# Fitting an antibody to a strand, a loop and a helix

A surface that mixes exposed backbone, charged side chains and small hydrophobic patches is awkward to bind. Covering the greasy parts sheds water favorably, but any polar group buried along the way needs a new partner. That is the problem posed by this site on an alpha-D-phosphohexomutase C-terminal domain-containing protein from Actinomycetota.

The target sequence: MTGELSVKMDPSDGVLAVDRLRSSPPETIAGRVVAKVEDFKDANLLRLWLDEVGGAGVRLQVRPSGTEPKVKLYGEAVDMETDTLQSLLSALAAIL

The starting antibody Fv: VH: QVQLQQPGAELVKPGASVKLSCKASGYDFTKKNIHWVKQRPGHGLEWIGEIDPKDGKTNYNEKIQKKATLTADKSSSTAFMQLSSLTSEDSAVYYCARLNTANGSNVWGAGTTVTVSS VL: DILLTQSPAILSVSPGERVSFSCRASQSVEYLFHWYQQRTNGSPRLLIKYGAYSLSGIPSRFSGSGSGTDFTLSINSVESEDIANYYCQQDYDDELTFGSGTKLEIK

Structure prediction before any mutation:
Amino acid sequence: MTGELSVKMDPSDGVLAVDRLRSSPPETIAGRVVAKVEDFKDANLLRLWLDEVGGAGVRLQVRPSGTEPKVKLYGEAVDMETDTLQSLLSALAAIL
Amino acid sequence: QVQLQQPGAELVKPGASVKLSCKASGYDFTKKNIHWVKQRPGHGLEWIGEIDPKDGKTNYNEKIQKKATLTADKSSSTAFMQLSSLTSEDSAVYYCARLNTANGSNVWGAGTTVTVSS
Amino acid sequence: DILLTQSPAILSVSPGERVSFSCRASQSVEYLFHWYQQRTNGSPRLLIKYGAYSLSGIPSRFSGSGSGTDFTLSINSVESEDIANYYCQQDYDDELTFGSGTKLEIK
């Protein structure tokens, strides 16, 4: 299951929000443990693993746009309902 | 502290234009878009548009007749909305706002009441 | 074009009652949906973001639910300070759209 959510946010706010997640990641998102944070600076992308790292875990990714007033959120999880994945993306949006 | 200052009232005649100001303080004016919202007496909120003060790029509400032209002056940290060809339907309170819904740091001006009267 | 329809236009309840505000979008806005309060002579105030997340300082009696096209704001025990207009708002597309509003009155 894959999903995405485009959050309206001024570009400078998007950069700051991703910087805060990078430096001070939350311990949980919607009650799920943040197992690992990976920073792909060359791709301007931050990845958070929920529950565990790898195929059984939930993968969330955040990409600020440099030109559009948006931050793009992506999610992927095996055997997860669409609504559950989208609610995790909204939980991520709410802490940006 | 972050503030958006707007004049309280403008009285204008039909057919004229008015330029409403929104003076920002307490933050880097060039980093945040300024939104404008119209509210007629007894009516709800109507988004007019937004401007990026850094480069002047605008995004207007396409569902309504264009009455507004948005500009920004970086040197005075002031956003402007010019309303043209005023009619009685343009009598309203006009708010400027700085919006960041994700982190909840919204700042609204107190609004300018525009009265279009003969 | 996304239209937000709020019903009813006026809610009139007694203090301490539970009240629910309904908003429907003409197409899915996913979770990009928010609730505002506006008291008489006041500027709009964001209450709930992304369907269900209360802002800091918002009383716990306020809650939000829904996604896609149908959204609800609830006050589980109405207080006199809750007298206001309530607006839903979406930012799914490149525009901001507000609903028509619901006025809350206390009997």
């Amino acid at each position: 299951m894959t999903g995405e959510l485009s959050v309206k946010m001024d570009p400078s706010d998007g950069v700051l929000a991703v910087d805060r997640l990078r430096s001070s990641p939350p311990e949980t998102i919607a009650g799920r443990v943040v197992a690992k944070v990976e920073d792909f600076k060359d791709a301007n992308l931050l990845r958070l693993w929920l529950d565990e790292v790898g195929g059984a875990g939930v993968r969330l990714q955040v990409r600020p746009s440099g030109t559009e007033p948006k931050v793009k959120l992506y999610g992927e999880a095996v055997d997860m309902e669409t609504d559950t994945l989208q609610s995790l993306l909204s939980a991520l949006a709410a802490i940006l | 502290q972050v503030q958006l200052q707007q004049p309280g009232a403008e009285l204008v005649k039909p057919g004229a234009s008015v330029k409403l100001s929104c003076k920002a303080s307490g933050y880097d004016f060039t980093k945040k878009n300024i939104h404008w919202v119209k509210q007629r007496p007894g009516h709800g909120l109507e988004w007019i548009g937004e401007i990026d003060p850094k480069d002047g790029k605008t995004n207007y509400n396409e569902k309504i007749q264009k009455k507004a032209t948005l500009t920004a002056d970086k040197s005075s940290s002031t956003a402007f909305m010019q309303l043209s060809s005023l009619t009685s339907e343009d009598s309203a309170v006009y708010y400027c706002a700085r919006l960041n819904t994700a982190n909840g740091s919204n700042v609204w001006g107190a609004g300018t009441t525009v009265t279009v009267s003969s | 074009d996304i239209l937000l329809t709020q019903s009813p236009a006026i809610l009139s309840v007694s203090p301490g009652e539970r009240v629910s505000f309904s908003c429907r979008a003409s197409q899915s806005v996913e979770y990009l949906f928010h609730w505002y309060q506006q008291r008489t002579n006041g500027s709009p105030r964001l209450l709930i973001k992304y369907g269900a997340y209360s802002l800091s300082g918002i009383p716990s009696r306020f809650s939000g639910s829904g996604s896609g096209t149908d959204f609800t704001l609830s006050i589980n025990s109405v207080e006199s300070e809750d007298i206001a207009n309530y607006y839903c708002q979406q930012d799914y597309d490149d525009e901001l759209t507000f609903g028509s509003g619901t006025k809350l009155e206390i009997k």

Every structure here, and every gain, loss or tie, is a computational estimate rather than a measurement. Numbering is sequential along each chain. Antibody residues are marked heavy or light, and unmarked residues belong to the target.

## The D10 loop and the helix face

Does heavy N33T with heavy T101A reduce affinity? No, predicted affinity increases. In CDR-H1, heavy T33 keeps the asparagine's backbone hydrogen bond to D10 and adds another, as suits a hydroxyl beside a carboxylate. An unfavorable approach between heavy E50 and D10 also disappears. Heavy position 101 makes no steady contact either way, though its share is unknown. Both replacements stay.

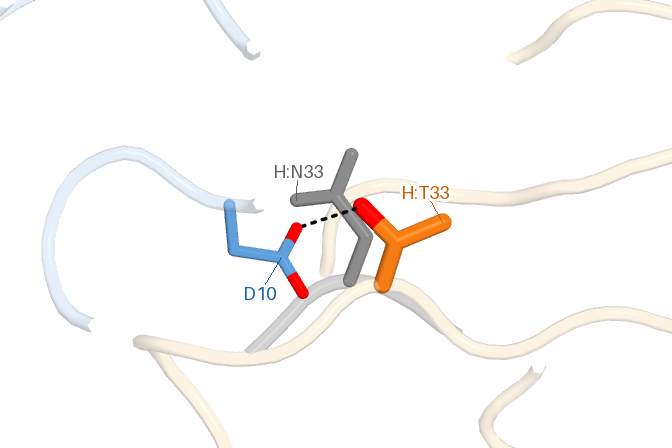
Heavy N33T beside D10, with the old side chain gray, the new one orange and target residues blue. These views use one predicted model apiece and draw its polar contacts as dashes; only those that persist from model to model count as bonds in the text.

Is binding stronger or weaker with light E30Q and light Y53H? Stronger, the model says. Light Q30, in CDR-L1, still rests on L5 and now hydrogen-bonds to the backbone of E4, plausibly because an amide can donate where a carboxylate cannot. Light H53, in CDR-L2, retains contact with A91 and A94 and turns packing against S90 into a hydrogen bond. Both carry forward.

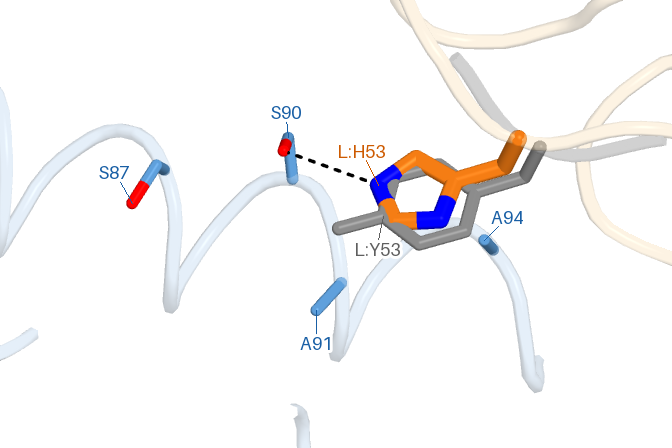
Light Y53H with S87, S90, A91 and A94.

Does light Y50M with light H53S bind more strongly than the best design so far? No, it is predicted to be far weaker, and no reliable bound structure emerges. Light Y50 had covered V7, A93 and A94, next to light H53 on the helix. Removing both rings probably leaves this patch poorly filled.

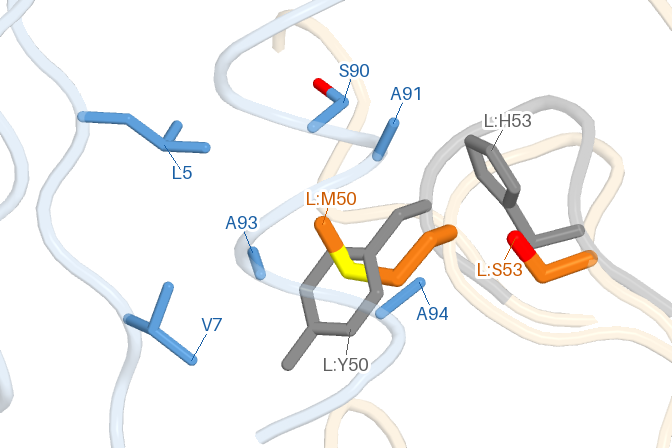
Light Y50M and H53S with L5, V7, S90, A91, A93 and A94.

How does heavy N103T with light Y31R rate for binding? Most likely harmful. Heavy N103, in CDR-H3, lay against L96 with a backbone hydrogen bond, whereas threonine only grazes the target. Light R31 gains a salt bridge to D83 but loses the tyrosine's contact with Q86. An exposed charge pair may be too little compensation.

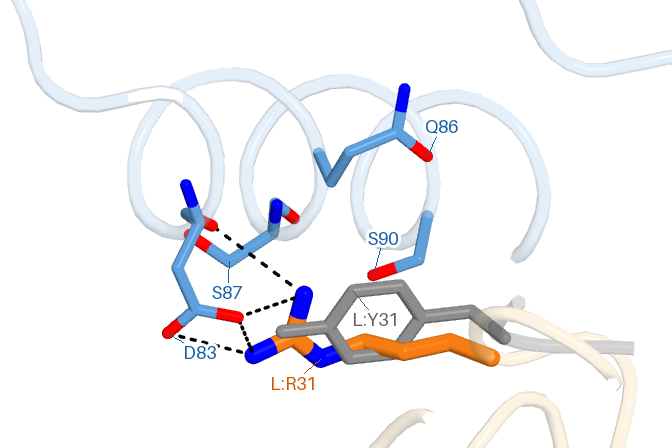
Light Y31R with D83, Q86, S87 and S90.

Is light L32A with light Y50D better, worse or the same? Far worse in the prediction, which cannot settle on a complex. Alanine shortens the side chain that touched L5, and aspartate brings charge to the nonpolar V7, A93 and A94. Either could be costly.

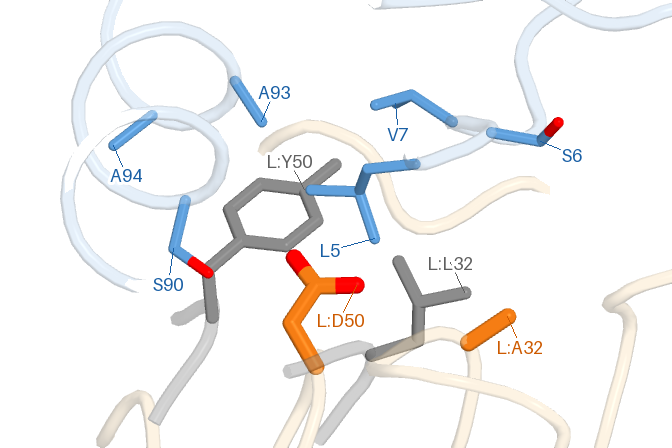
Light Y50D and L32A with L5, S6, V7, S90, A93 and A94.

## The heavy-chain loops and their light-chain neighbors

What would you anticipate from heavy K32H? Essentially no change in computed binding. The lysine's salt bridge to D13 gives way to hydrogen bonds with D10 and D13, and heavy A102 picks up contact with D13. These acids seem content with either polar partner. The lysine stays.

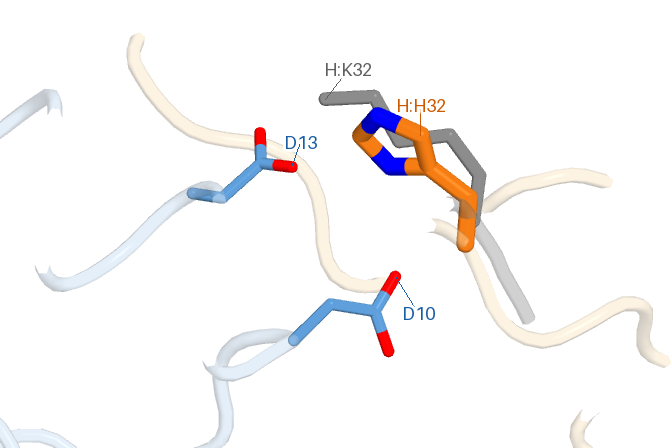
Heavy K32H with D10 and D13.

Does heavy A102V with light Y50I reduce affinity? Yes, modelled affinity falls. Heavy V102 reaches V7 as well as M9, but light I50 loses V7 while touching S90, A93 and A94. The backbone bond between heavy N103 and L96 also goes. Two branched side chains may fit here less well than an alanine and a flat ring.

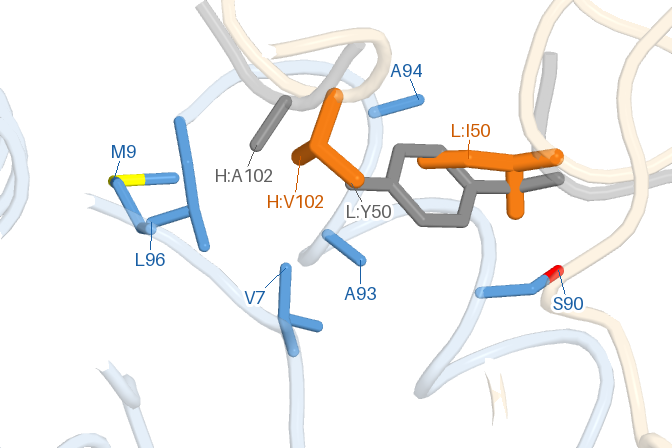
Light Y50I and heavy A102V with V7, M9, S90, A93, A94 and L96.

Is binding stronger or weaker with heavy A102G alone? Neither, it is predicted to be about equal. Glycine gives up the contact with M9 and merely brushes L96, suggesting that the methyl group contributes little. Alanine is retained.

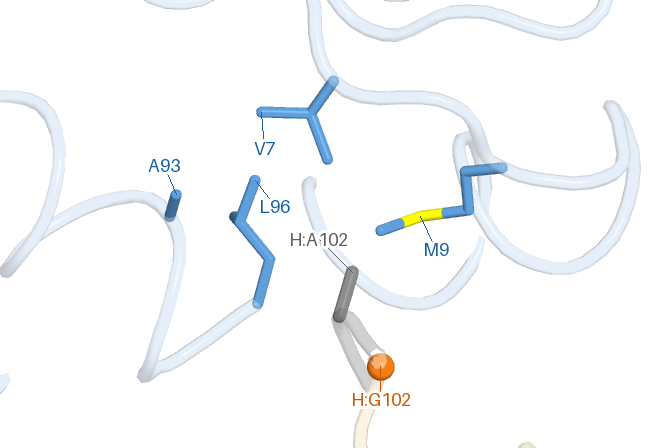
Heavy A102G with V7, M9, A93 and L96.

Is light Y31V with light H53F a stronger binder than the best design so far? No, weaker by prediction. Valine touches L5, Q86 and S90 but loses the tyrosine's contact with S87. Phenylalanine covers the same helix residues as histidine without bonding to S90. Although the backbone of light Y50 gains a bond there, this serine-rich surface may prefer rings with polar groups.

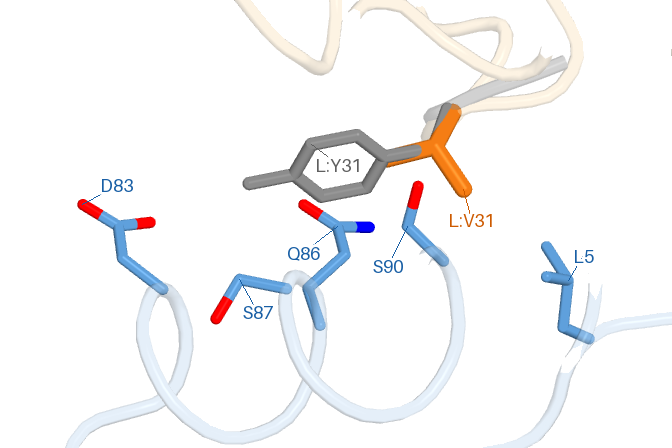
Light Y31V with L5, D83, Q86, S87 and S90.

How does heavy K31L rate? Most likely neutral for binding. Leucine still leans on S12, though the backbone hydrogen bond to it is lost. This CDR-H1 position seems not to need its charge, but the replacement is not adopted.

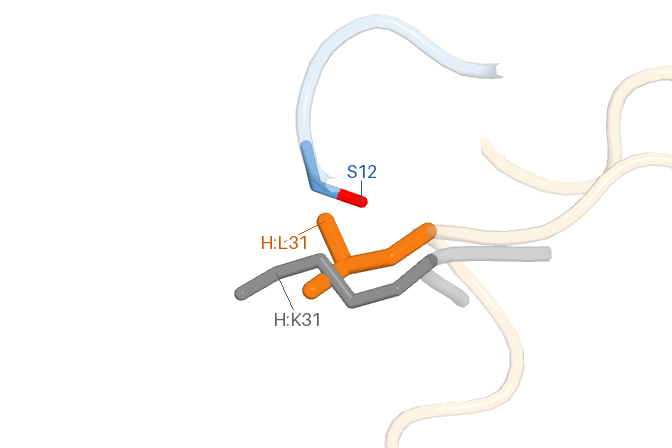
Heavy K31L beside S12.

Is light Y31V with light Y50W better, worse or the same? Predicted binding is far worse. Tryptophan touches the same three residues as light Y50, but valine now reaches only L5 and S90, and heavy N103 loses its backbone bond to L96. The larger ring may shift the fit, though the valine could share the blame.

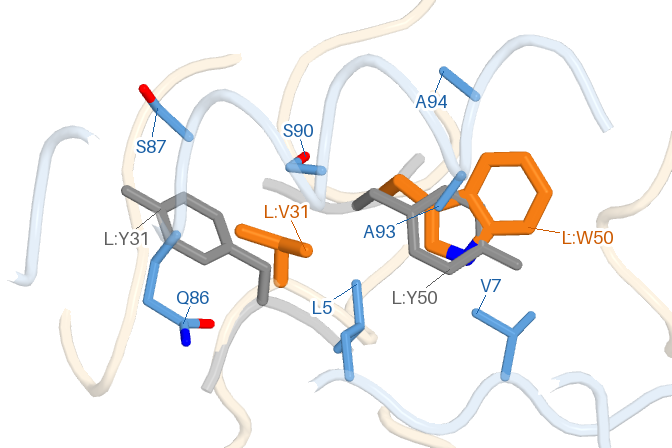
Light Y50W and Y31V with L5, V7, Q86, S87, S90, A93 and A94.

## The strand, the loop and the patch beside them

What would you expect from heavy N100Y with light L32Q? Essentially no change in modelled binding, despite new contacts. In CDR-H3, heavy Y100 trades a hydrogen bond to D13 for packing against K8, M9, D10 and P69. Light Q32 still touches L5 and adds a bond to the backbone of S6, while light Q30 loses its contact with L5. Gains and losses may cancel, and neither replacement is kept.

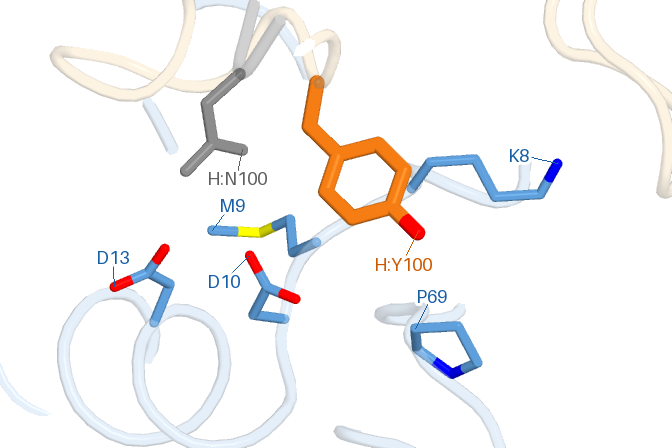
Heavy N100Y with K8, M9, D10, D13 and P69.

Does heavy T33V with light D94N reduce affinity? Yes, predicted affinity drops sharply. Valine has threonine's shape without its hydroxyl, and only the backbone bond to D10 survives, which may leave the carboxylate short of a partner. Light position 94, in CDR-L3, hardly meets K8 before or after, but losing a negative charge near that lysine could also matter.

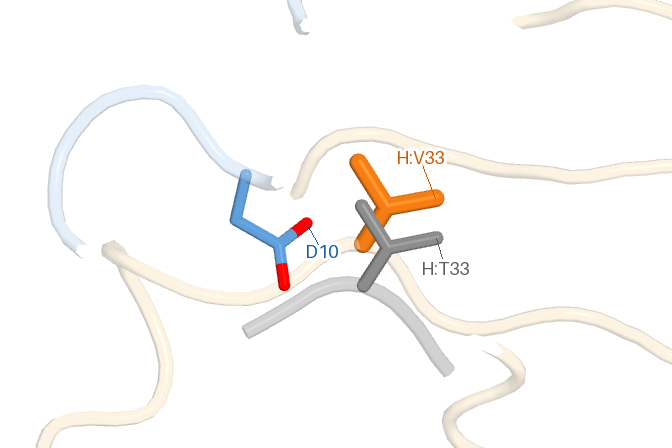
Heavy T33V beside D10.

Is binding stronger or weaker with light Y50E and light D91E? Much weaker in the calculation, with no trustworthy complex to inspect. Light D91 only skimmed K8, so the likelier cause is swapping the ring over V7, A93 and A94 for a carboxylate that is expensive to bury.

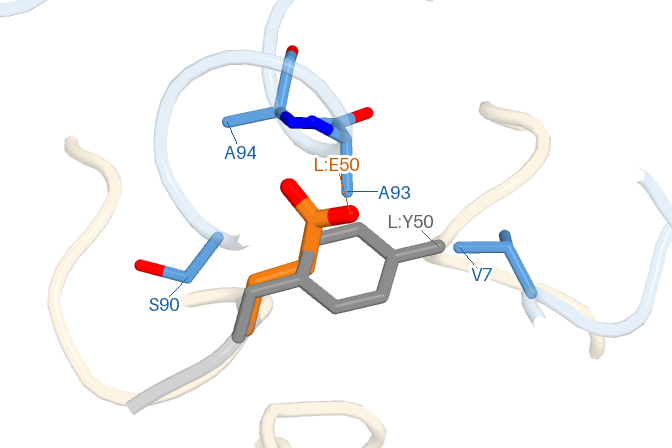
Light Y50E, laid onto the earlier design's pose, with V7, S90, A93 and A94.

Is heavy N100Y alone a stronger binder than the best design so far? Yes, it is predicted to be stronger. The ring again gives up the D13 bond and spreads across K8, M9, D10 and P69. Heavy N103 gains hydrogen bonds to the backbones of I95 and L96, and the backbone of light Y50 gains one to S90. The earlier tie therefore suggests that light L32Q offset this benefit, perhaps by putting an amide against L5. The tyrosine stays.

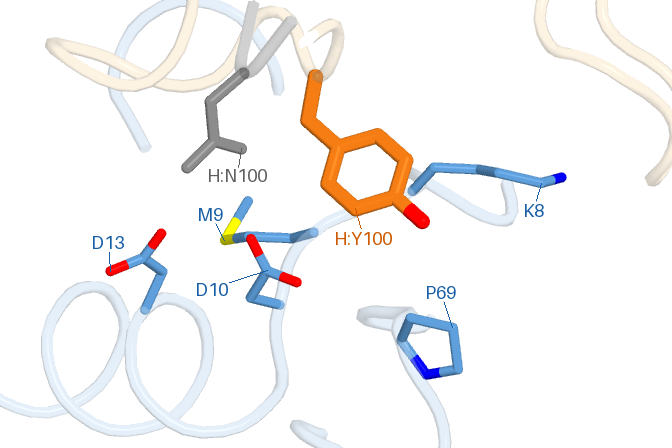
Heavy N100Y with K8, M9, D10, D13 and P69.

## What this target wants

The best design overall carries heavy N33T, T101A and N100Y with light E30Q and Y53H. It is predicted to bind far better than the start, through a confidently modelled interface.

Its sequence: VH: QVQLQQPGAELVKPGASVKLSCKASGYDFTKKTIHWVKQRPGHGLEWIGEIDPKDGKTNYNEKIQKKATLTADKSSSTAFMQLSSLTSEDSAVYYCARLYAANGSNVWGAGTTVTVSS VL: DILLTQSPAILSVSPGERVSFSCRASQSVQYLFHWYQQRTNGSPRLLIKYGAHSLSGIPSRFSGSGSGTDFTLSINSVESEDIANYYCQQDYDDELTFGSGTKLEIK

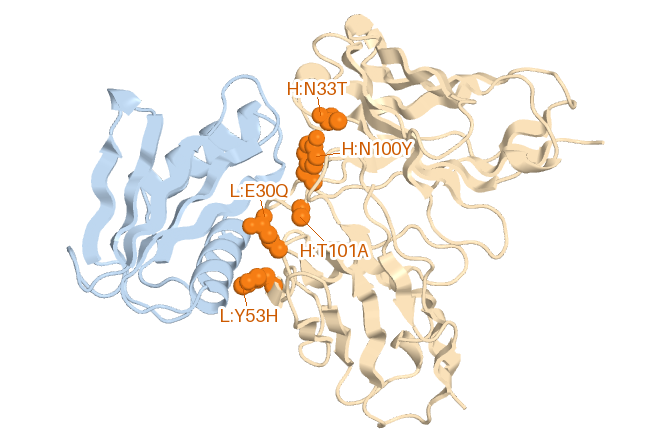
The final complex, with the target pale blue, the binder pale orange and side chains that differ from the start as orange spheres.

On the heavy chain, the predictions favor tyrosine at 100 across K8 to D10 and P69, the best-isolated gain. They also favor a small hydroxyl at 33 for D10, a polar partner at 32 for D13, and asparagine at 103 against the target's C-terminus. Heavy 31 tolerates leucine, and heavy 102 tolerates glycine.

On the light chain, they favor tyrosine at 50 over V7, A93 and A94, rings with polar groups at 31 and 53 along the helix, an amide at 30 near the E4 backbone, and leucine at 32 against L5. Light 91 to 94 end up around K8, with light D94 supplying a salt bridge.

The models argue against shrinking, enlarging or charging light Y50, and against stripping the polar groups that face D10, K8 and S90. Those warnings come from paired replacements, so the blame on any single position remains an inference.